# Substitutions in a minibinder against Cmr5

The target is the bacterial CRISPR type III-B/RAMP module-associated protein Cmr5.

Target sequence: MAKAEDRISLVEQGRAARAYEMVQEAKEALGADEKKYKSYVKKIPMLIKTNGLAATLAFILSKTGGNSKEDSDRKSKGKTPYGRIYSQIADWLKEKELLTGETDLVQEIISLSSAKYRSVTAEVLALFSWLRRFAEGLIEGEVEDDT

Starting sequence of the 87-residue minibinder: SPLFNHNVKNEEDVFEALHLAVEAVKGKGPEAPALLRRYTKEDAKAFKKKGFTAKEVLKVLIRLAVERGVPDEWFKIMLKVINKVYQ

Predicted structure:
Amino acid sequence: MAKAEDRISLVEQGRAARAYEMVQEAKEALGADEKKYKSYVKKIPMLIKTNGLAATLAFILSKTGGNSKEDSDRKSKGKTPYGRIYSQIADWLKEKELLTGETDLVQEIISLSSAKYRSVTAEVLALFSWLRRFAEGLIEGEVEDDT
Amino acid sequence: SPLFNHNVKNEEDVFEALHLAVEAVKGKGPEAPALLRRYTKEDAKAFKKKGFTAKEVLKVLIRLAVERGVPDEWFKIMLKVINKVYQ
């Protein structure tokens, strides 16, 4: 049976394994736009640290299609870099049972207690530490405007 | 090379081989990236020949990085090499 240190290691390994899957799925879904995905997962941790989780998620949501009338389909959102990222964060937090997923990600985040908001923020940053590593290792090339 | 375990039978052997590659390049300064790329390529080819999948090898690489603390630069090198060998 795992000791406390082994349990922490297994949690980190699980997060990393899931991040690997997310990057592979992004490569398949985004095609040529994978370079934008790479650029964005590299920048989002700083945005969170600077502006906070809720503001960063609202920004991401605004970039997935400000006119939500044509973006009602989750598959359609998953075919853009920001839409993919927004869904990946929502799915991860639901998988970790930190959010229920019963309402939109931003909506649920802004209703959290201060303590839970901080916990969720830490979890998102931890996921992105691995998303960044895998995006850099698995996605070739750079975008011109995101050096 | 005595730095590589070419008789790889299980996941723990994969871990040991990747760990030895990391240990072998410690203290090599500017030469470490090129050496690590070569050692990882040799290891990855052996893993693939023995039937380990890319996913299995990367799971082990992740465990190594979490347990032993592989520098980000070296992790990215190893990841890129493994990915290329399995393409």
């Amino acid at each position: 049976m795992a000791k406390a240190e082994d349990r922490i290691s297994l949690v980190e390994q699980g997060r990393a394994a899931r991040a690997y899957e997310m990057v592979q799925e992004a490569k398949e879904a985004l095609g040529a736009d994978e370079k934008k995905y790479k650029s964005y997962v590299k920048k989002i941790p700083m945005l969170i640290k600077t502006n906070g989780l809720a503001a960063t998620l609202a920004f991401i949501l605004s970039k997935t299609g400000g006119n939500s009338k044509e973006d009602s389909d989750r598959k359609s959102k998953g075919k853009t870099p920001y839409g993919r990222i927004y869904s990946q964060i929502a799915d991860w937090l639901k998988e970790k049972e930190l959010l229920t997923g019963e309402t939109d990600l931003v909506q649920e985040i802004i209703s959290l207690s201060s303590a839970k908001y901080r916990s969720v923020t830490a979890e998102v940053l931890a996921l992105f530490s691995w998303l960044r590593r895998f995006a850099e290792g698995l996605i070739e090339g750079e975008v011109e405007d995101d050096t | 090379s005595p730095l590589f375990n070419h008789n790889v039978k299980n996941e723990e052997d994969v871990f040991e081989a990747l760990h030895l590659a990391v240990e072998a390049v410690k203290g090599k300064g500017p030469e470490a990236p090129a050496l690590l790329r070569r050692y990882t390529k040799e290891d990855a080819k052996a893993f693939k020949k023995k039937g380990f999948t890319a996913k299995e090898v990367l799971k082990v690489l992740i465990r190594l990085a979490v347990e032993r603390g592989v520098p980000d630069e070296w992790f990215k090198i190893m990841l890129k090499v493994i990915n290329k060998v399995y393409q």

No experiment stands behind the structures or binding outcomes described here; all are computed predictions.

## Phe75Ile

If you make Phe75Ile in the starting binder, predicted binding to the target goes down sharply. Phe75 sits on binder helix 4, where its ring rests against the target's Trp130, Arg133 and Phe134. With isoleucine there, the binder cannot be placed reliably on the target, so there are no new contacts to read.

Both side chains are hydrophobic, but isoleucine is smaller and branches close to the backbone, and it probably cannot replace a broad, flat ring among aromatic neighbours. The starting design remains the template, meaning the best design so far, from which the next variant is made and against which it is judged.

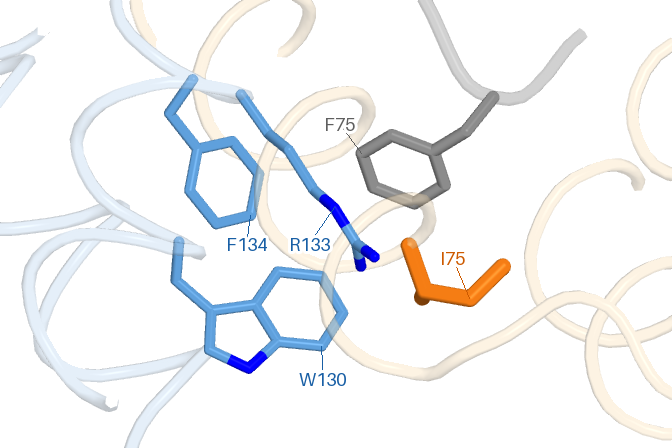
Phe75Ile is laid onto the template's pose, with the old side chain in gray, the new one in orange, and target Trp130, Arg133 and Phe134 in blue. Only one of the repeated predictions is pictured each time, with dashes for its possible hydrogen bonds; a bond that most other predictions lack is treated as absent in the text.

## Asp72Tyr

What Asp72Tyr produces is weaker predicted binding. Asp72, also on helix 4, forms salt bridges with the target's Arg132 and Arg133, setting a negative carboxylate beside positive guanidinium groups. The tyrosine variant yields no trustworthy arrangement of the complex. Losing the charge pairing is a likely cause, though the added bulk may contribute too. The template keeps Asp72.

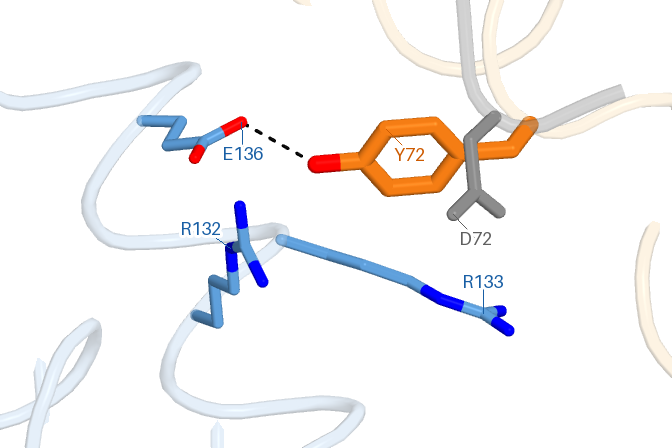
Asp72Tyr is shown with target Arg132, Arg133 and Glu136.

## Leu58Arg

If the binder is edited by Leu58Arg, it is expected to bind the target less strongly. Leu58 on helix 3 lies against the ring of target Tyr20, whereas the arginine variant's position on the target is uncertain. A charged group gives up favorable interactions with water when it enters a nonpolar contact, which may be why leucine suits this spot better. Leu58 stays.

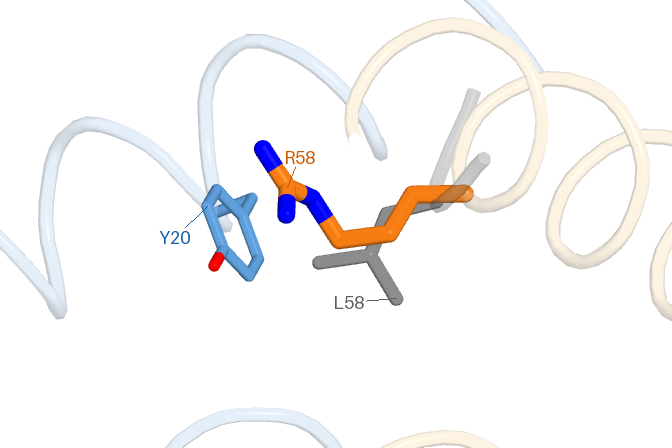
Leu58Arg is shown beside target Tyr20.

## Lys76Val

With Lys76Val, modelled binding to the target rises markedly. Lys76 on helix 4 lies along target Glu136 and forms a salt bridge with it. Valine gives up that bridge but still touches Glu136, and it also meets target Arg133. Nearby, binder Asp72 now nestles against Arg133 in addition to pairing with its charge.

An exposed salt bridge is often worth little, because water competes for both charges and a flexible lysine must be held still to form it. A compact nonpolar group against the carbon portions of Arg133 and Glu136 seems to be the better trade. This variant becomes the template.

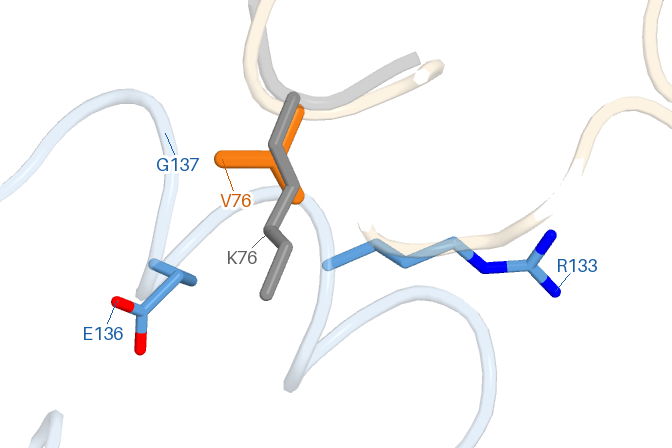
Lys76Val is shown with target Arg133, Glu136 and Gly137.

## Val76Ile

Predicted affinity following Val76Ile turns out essentially unchanged. Isoleucine touches target Arg133 and Glu136 just as valine does, and binder Asn83 picks up a contact with target Leu138 without evident benefit. Both side chains are nonpolar and branched at the beta carbon, so the site appears to tolerate an extra carbon without rewarding it. The template keeps Val76.

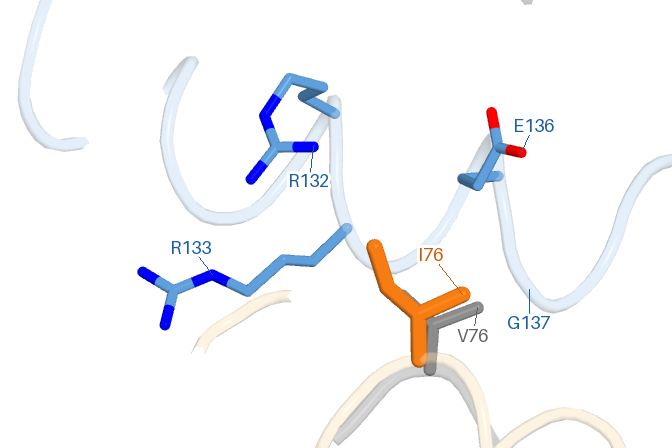
Val76Ile is shown with target Arg132, Arg133, Glu136 and Gly137.

## Phe75Leu

If you make Phe75Leu, computed binding goes down. Where phenylalanine reaches target Trp130, Arg133 and Phe134, leucine reaches only Trp130. The loss spreads along helix 4: binder Asp72 and Val76 no longer press against target Arg133, and binder Leu79 leaves target Gly137, although binder Asn83 gains contact with target Leu138.

This pattern suggests that the ring helps seat its neighbours as well as making contacts of its own. As with isoleucine at this position, hydrophobicity alone seems insufficient, and Phe75 is retained.

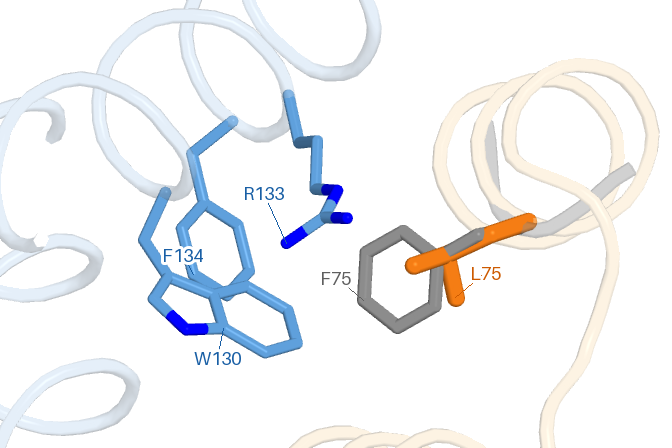
Phe75Leu is shown with target Trp130, Arg133 and Phe134.

## Asp72Trp

What Asp72Trp produces is much weaker predicted binding. The indole lies against target Arg133 and Glu136, but the aspartate's salt bridges to target Arg132 and Arg133 are gone, and binder Val76 loses its hold on Arg133. Tyrosine and tryptophan both fare worse here, which suggests that a large neutral surface is a poor exchange for a small, complementary charge. Asp72 stays.

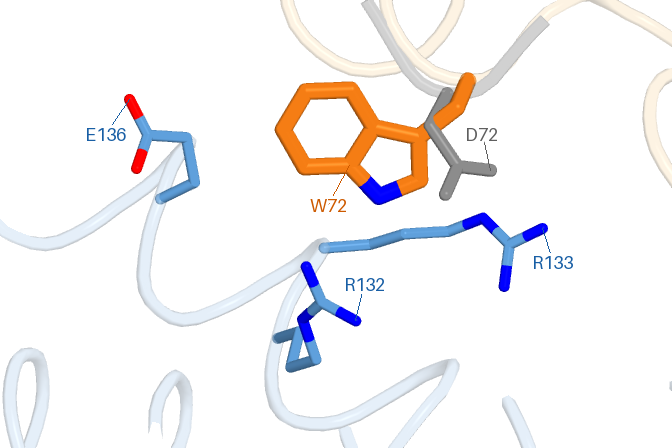
Asp72Trp is shown with target Arg132, Arg133 and Glu136.

## Leu79Trp

If the binder is edited by Leu79Trp, it is predicted to bind far less strongly. Leu79 on helix 4 fits against target Phe134, Gly137 and Leu138, while the tryptophan variant has no dependable bound structure. Because glycine lacks a side chain, a partner can come very close to the target's backbone there. Leucine probably fills that space already, leaving too little room for an indole. The template keeps Leu79.

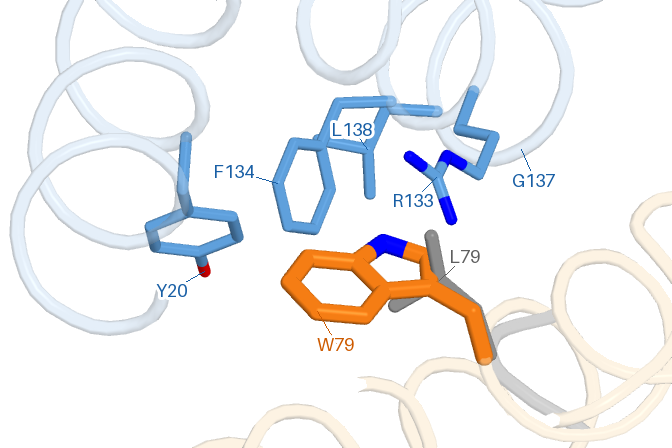
Leu79Trp is laid onto the template's pose, with target Tyr20, Arg133, Phe134, Gly137 and Leu138.

## Val76Asn

With Val76Asn, modelled binding drops steeply. Asparagine keeps the contact with target Glu136 but loses the one with target Arg133. It is close to valine in size, so polarity is a plausible cause: an amide needs hydrogen-bond partners to make up for the water it sheds. Asparagine is also a relatively poor helix former. Val76 is retained.

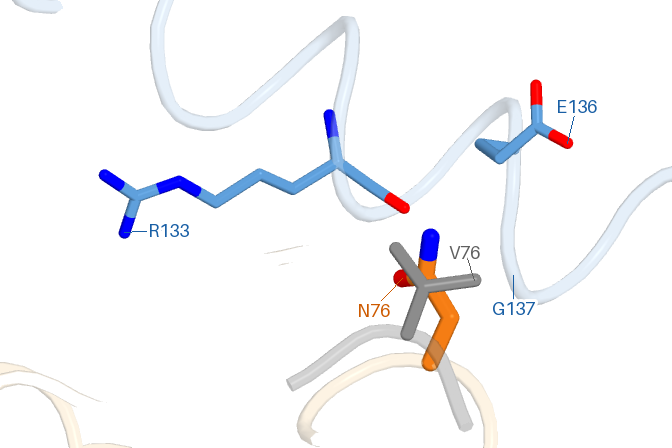
Val76Asn is shown with target Arg133, Glu136 and Gly137.

## Val76Tyr

Computed affinity following Val76Tyr turns out much lower. Tyrosine still touches target Arg133 and Glu136, but binder Asp72 loses its close fit against Arg133. That change alone hardly explains so large a drop. One reading is that the bulky ring keeps this part of helix 4 from settling as it does with valine or isoleucine. The template again keeps Val76.

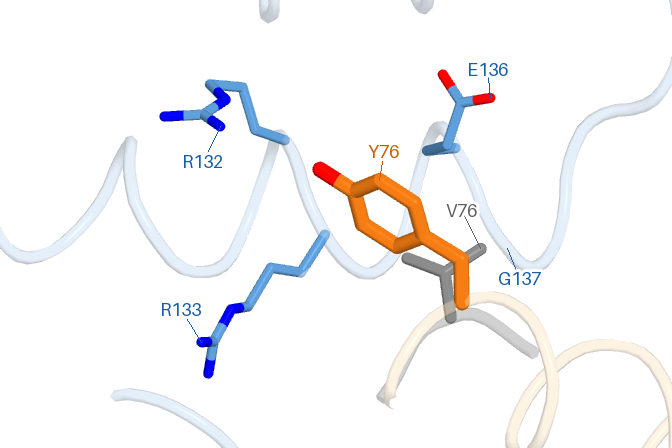
Val76Tyr is shown with target Arg132, Arg133, Glu136 and Gly137.

## Phe75Arg

If you make Phe75Arg, predicted binding goes down a long way. The ring that meets target Trp130, Arg133 and Phe134 is removed, and no reliable placement of the binder emerges. Arginine can stack on aromatic rings, but here it would bring a positive charge into a largely nonpolar patch and close to the positive Arg133. That probably compounds the loss of the ring's shape. Phe75 stays.

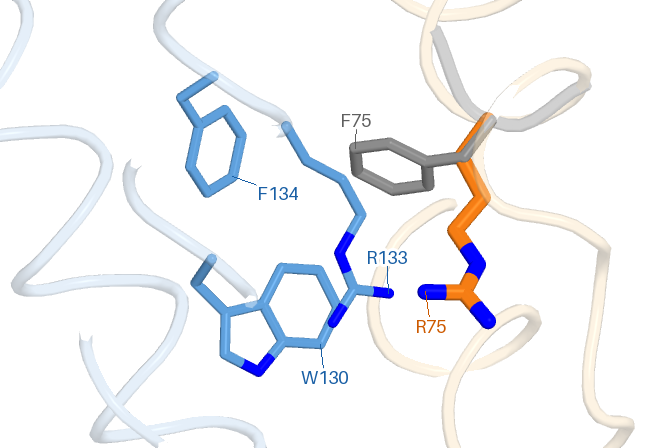
Phe75Arg is laid onto the template's pose, with target Trp130, Arg133 and Phe134.

## Val66Ser

What Val66Ser produces is weaker modelled binding. Val66 on helix 3 tucks among target Ser9, Glu12, Gln13 and Trp130, spanning helical segments that lie far apart in the target's sequence. Serine keeps only the contact with Glu12. Even polar residues have carbon atoms to lean on, and valine's methyl groups appear to fill a space that the smaller, polar serine cannot. The template keeps Val66.

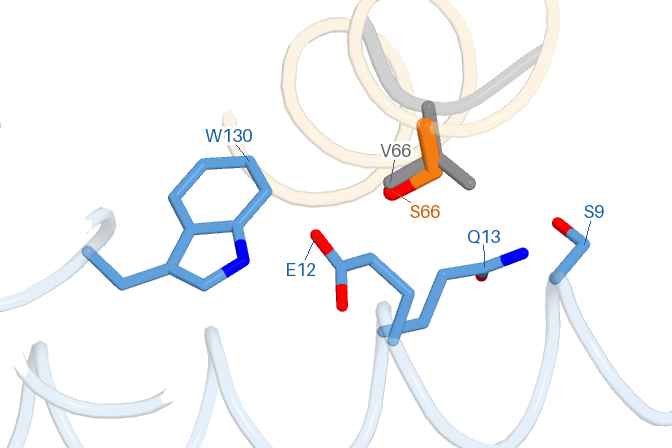
Val66Ser is shown with target Ser9, Glu12, Gln13 and Trp130.

## Arg63His

If the binder is edited by Arg63His, it is expected to bind less strongly. At this helix 3 position, both arginine and histidine rest against target Gln13, and the variant even adds a hydrogen bond from binder Glu67 to target Ser9. The contacts do not explain the decline. Arginine's charge or its stronger preference for helices might matter, and Arg63 is retained.

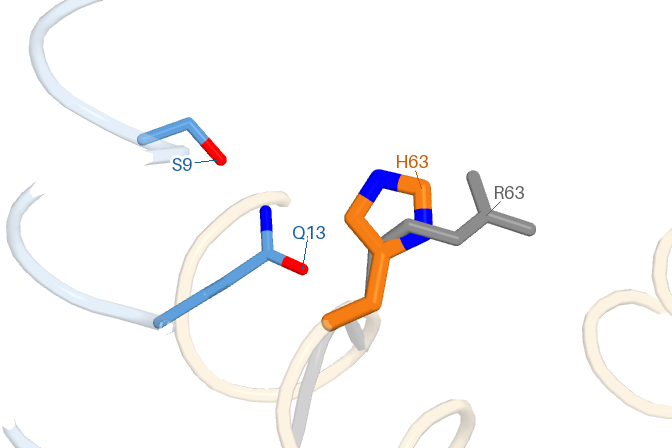
Arg63His is shown with target Ser9 and Gln13.

## Glu67Asn

With Glu67Asn, modelled binding holds about steady. Glu67 on helix 3 only grazes target Ser9 and Gln13, whereas asparagine forms a hydrogen bond to Ser9. At the edge of an interface, such a bond often just replaces one to water, which could account for the lack of a net gain. The template keeps Glu67.

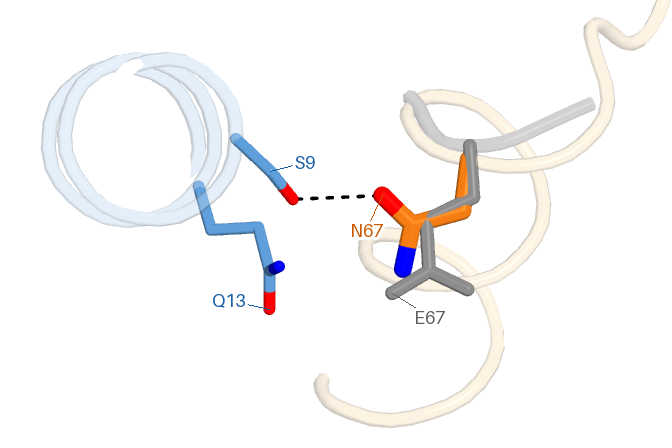
Glu67Asn is shown with target Ser9 and Gln13.

## Lys80Val

Predicted affinity following Lys80Val turns out lower. Lysine and valine at this helix 4 position both touch target Gly137, so the contacts offer no clear reason. The lysine's positive charge may be useful near target Glu136, or valine may be less comfortable in the helix. The same exchange is favorable at binder position 76, about one turn away, which shows how much a substitution depends on its surroundings. Lys80 stays.

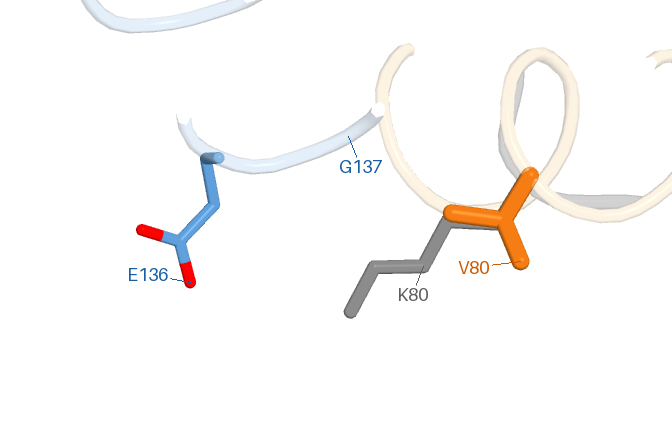
Lys80Val is shown with target Glu136 and Gly137.

## Ala54Met

If you make Ala54Met, computed binding goes up. Ala54 on helix 3 has no consistent contact with the target, while the longer methionine just brushes target Tyr20 and Leu138. Firmer changes appear on helix 4, where binder Lys80 now lies against target Glu136 and forms a salt bridge with it, and binder Asn83 gains contact with target Leu138.

Methionine's flexible, nonpolar chain may extend the edge of the hydrophobic patch. Since its own contacts are so light, part of the benefit could come indirectly, through a small adjustment in how the binder sits. This variant becomes the template, carrying both Met54 and Val76.

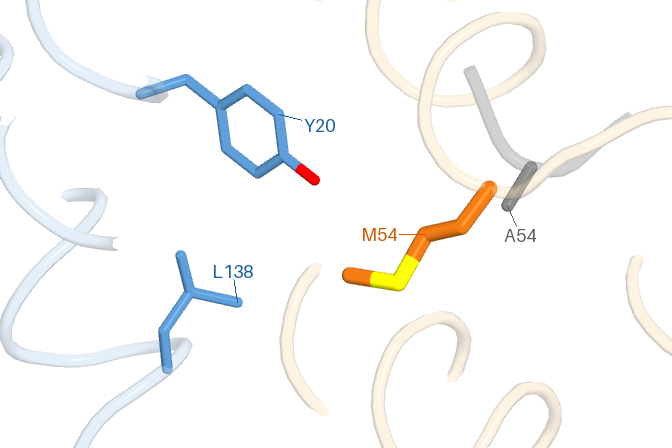
Ala54Met is shown with target Tyr20 and Leu138.

## Lys84Tyr

What Lys84Tyr produces is weaker predicted binding. Lys84, near the end of helix 4, makes only glancing contact with Glu140 in a target loop, and tyrosine finds no lasting partner on the target. Binder Lys80 also loses both its close contact and its salt bridge with target Glu136. Positive charge at this end of the helix may help align it with the acidic target surface, even with little direct contact. The template keeps Lys84.

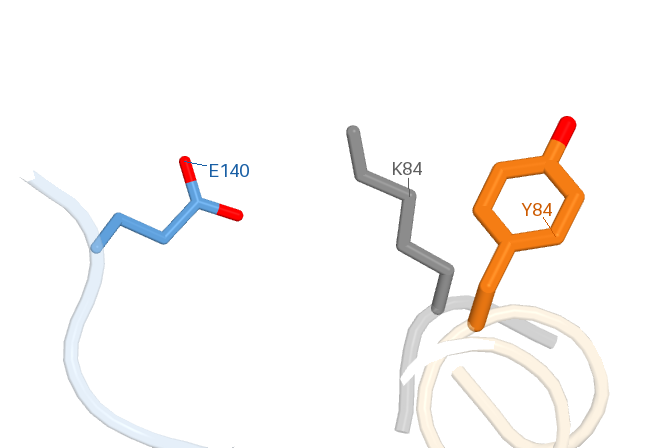
Lys84Tyr is shown beside target Glu140.

## The design carrying Ala54Met and Lys76Val

The best design of the series combines Lys76Val with Ala54Met. It is predicted to bind far better than the starting design, and its interface is modelled with confidence.

Final sequence: SPLFNHNVKNEEDVFEALHLAVEAVKGKGPEAPALLRRYTKEDAKAFKKKGFTMKEVLKVLIRLAVERGVPDEWFVIMLKVINKVYQ

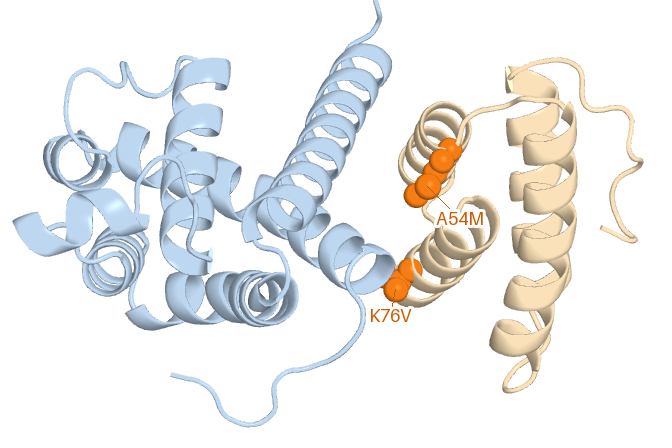
The whole final complex is shown with the target in pale blue, the binder in pale orange, and the side chains introduced by Ala54Met and Lys76Val as orange spheres.

## What Cmr5 wants from a binder

The predictions favor a closely fitted nonpolar centre on binder helix 4. Position 75 does best with phenylalanine against target Trp130, Arg133 and Phe134, and neither aliphatic replacement nor arginine matches it. Position 79 favors leucine over the much larger tryptophan beside target Phe134, Gly137 and Leu138. Position 76 favors a compact, branched hydrophobic residue, valine or isoleucine, well ahead of lysine, asparagine or tyrosine.

On binder helix 3, the predictions favor Leu58 against target Tyr20, Val66 among target Ser9, Glu12, Gln13 and Trp130, and methionine over alanine at position 54. Arginine is preferred to histidine at binder position 63, for unclear reasons. Binder Ile62 meets target Gln13, Ala16 and Phe134, and binder Asn83 meets target Leu138, but neither is varied, so their preferences remain open.

Around this centre, the predictions favor complementary charges: binder Asp72 beside target Arg133, and binder Lys80 and Lys84 near target Glu136 and Glu140. They disfavor swapping those charges for the neutral residues tried, putting arginine into the nonpolar contacts at 58 or 75, shrinking Val66 to serine, or adding large rings at 76 or 79. An extra hydrogen bond to target Ser9 comes with no predicted gain in either variant that forms one, so a new contact is not by itself a sign of a better design.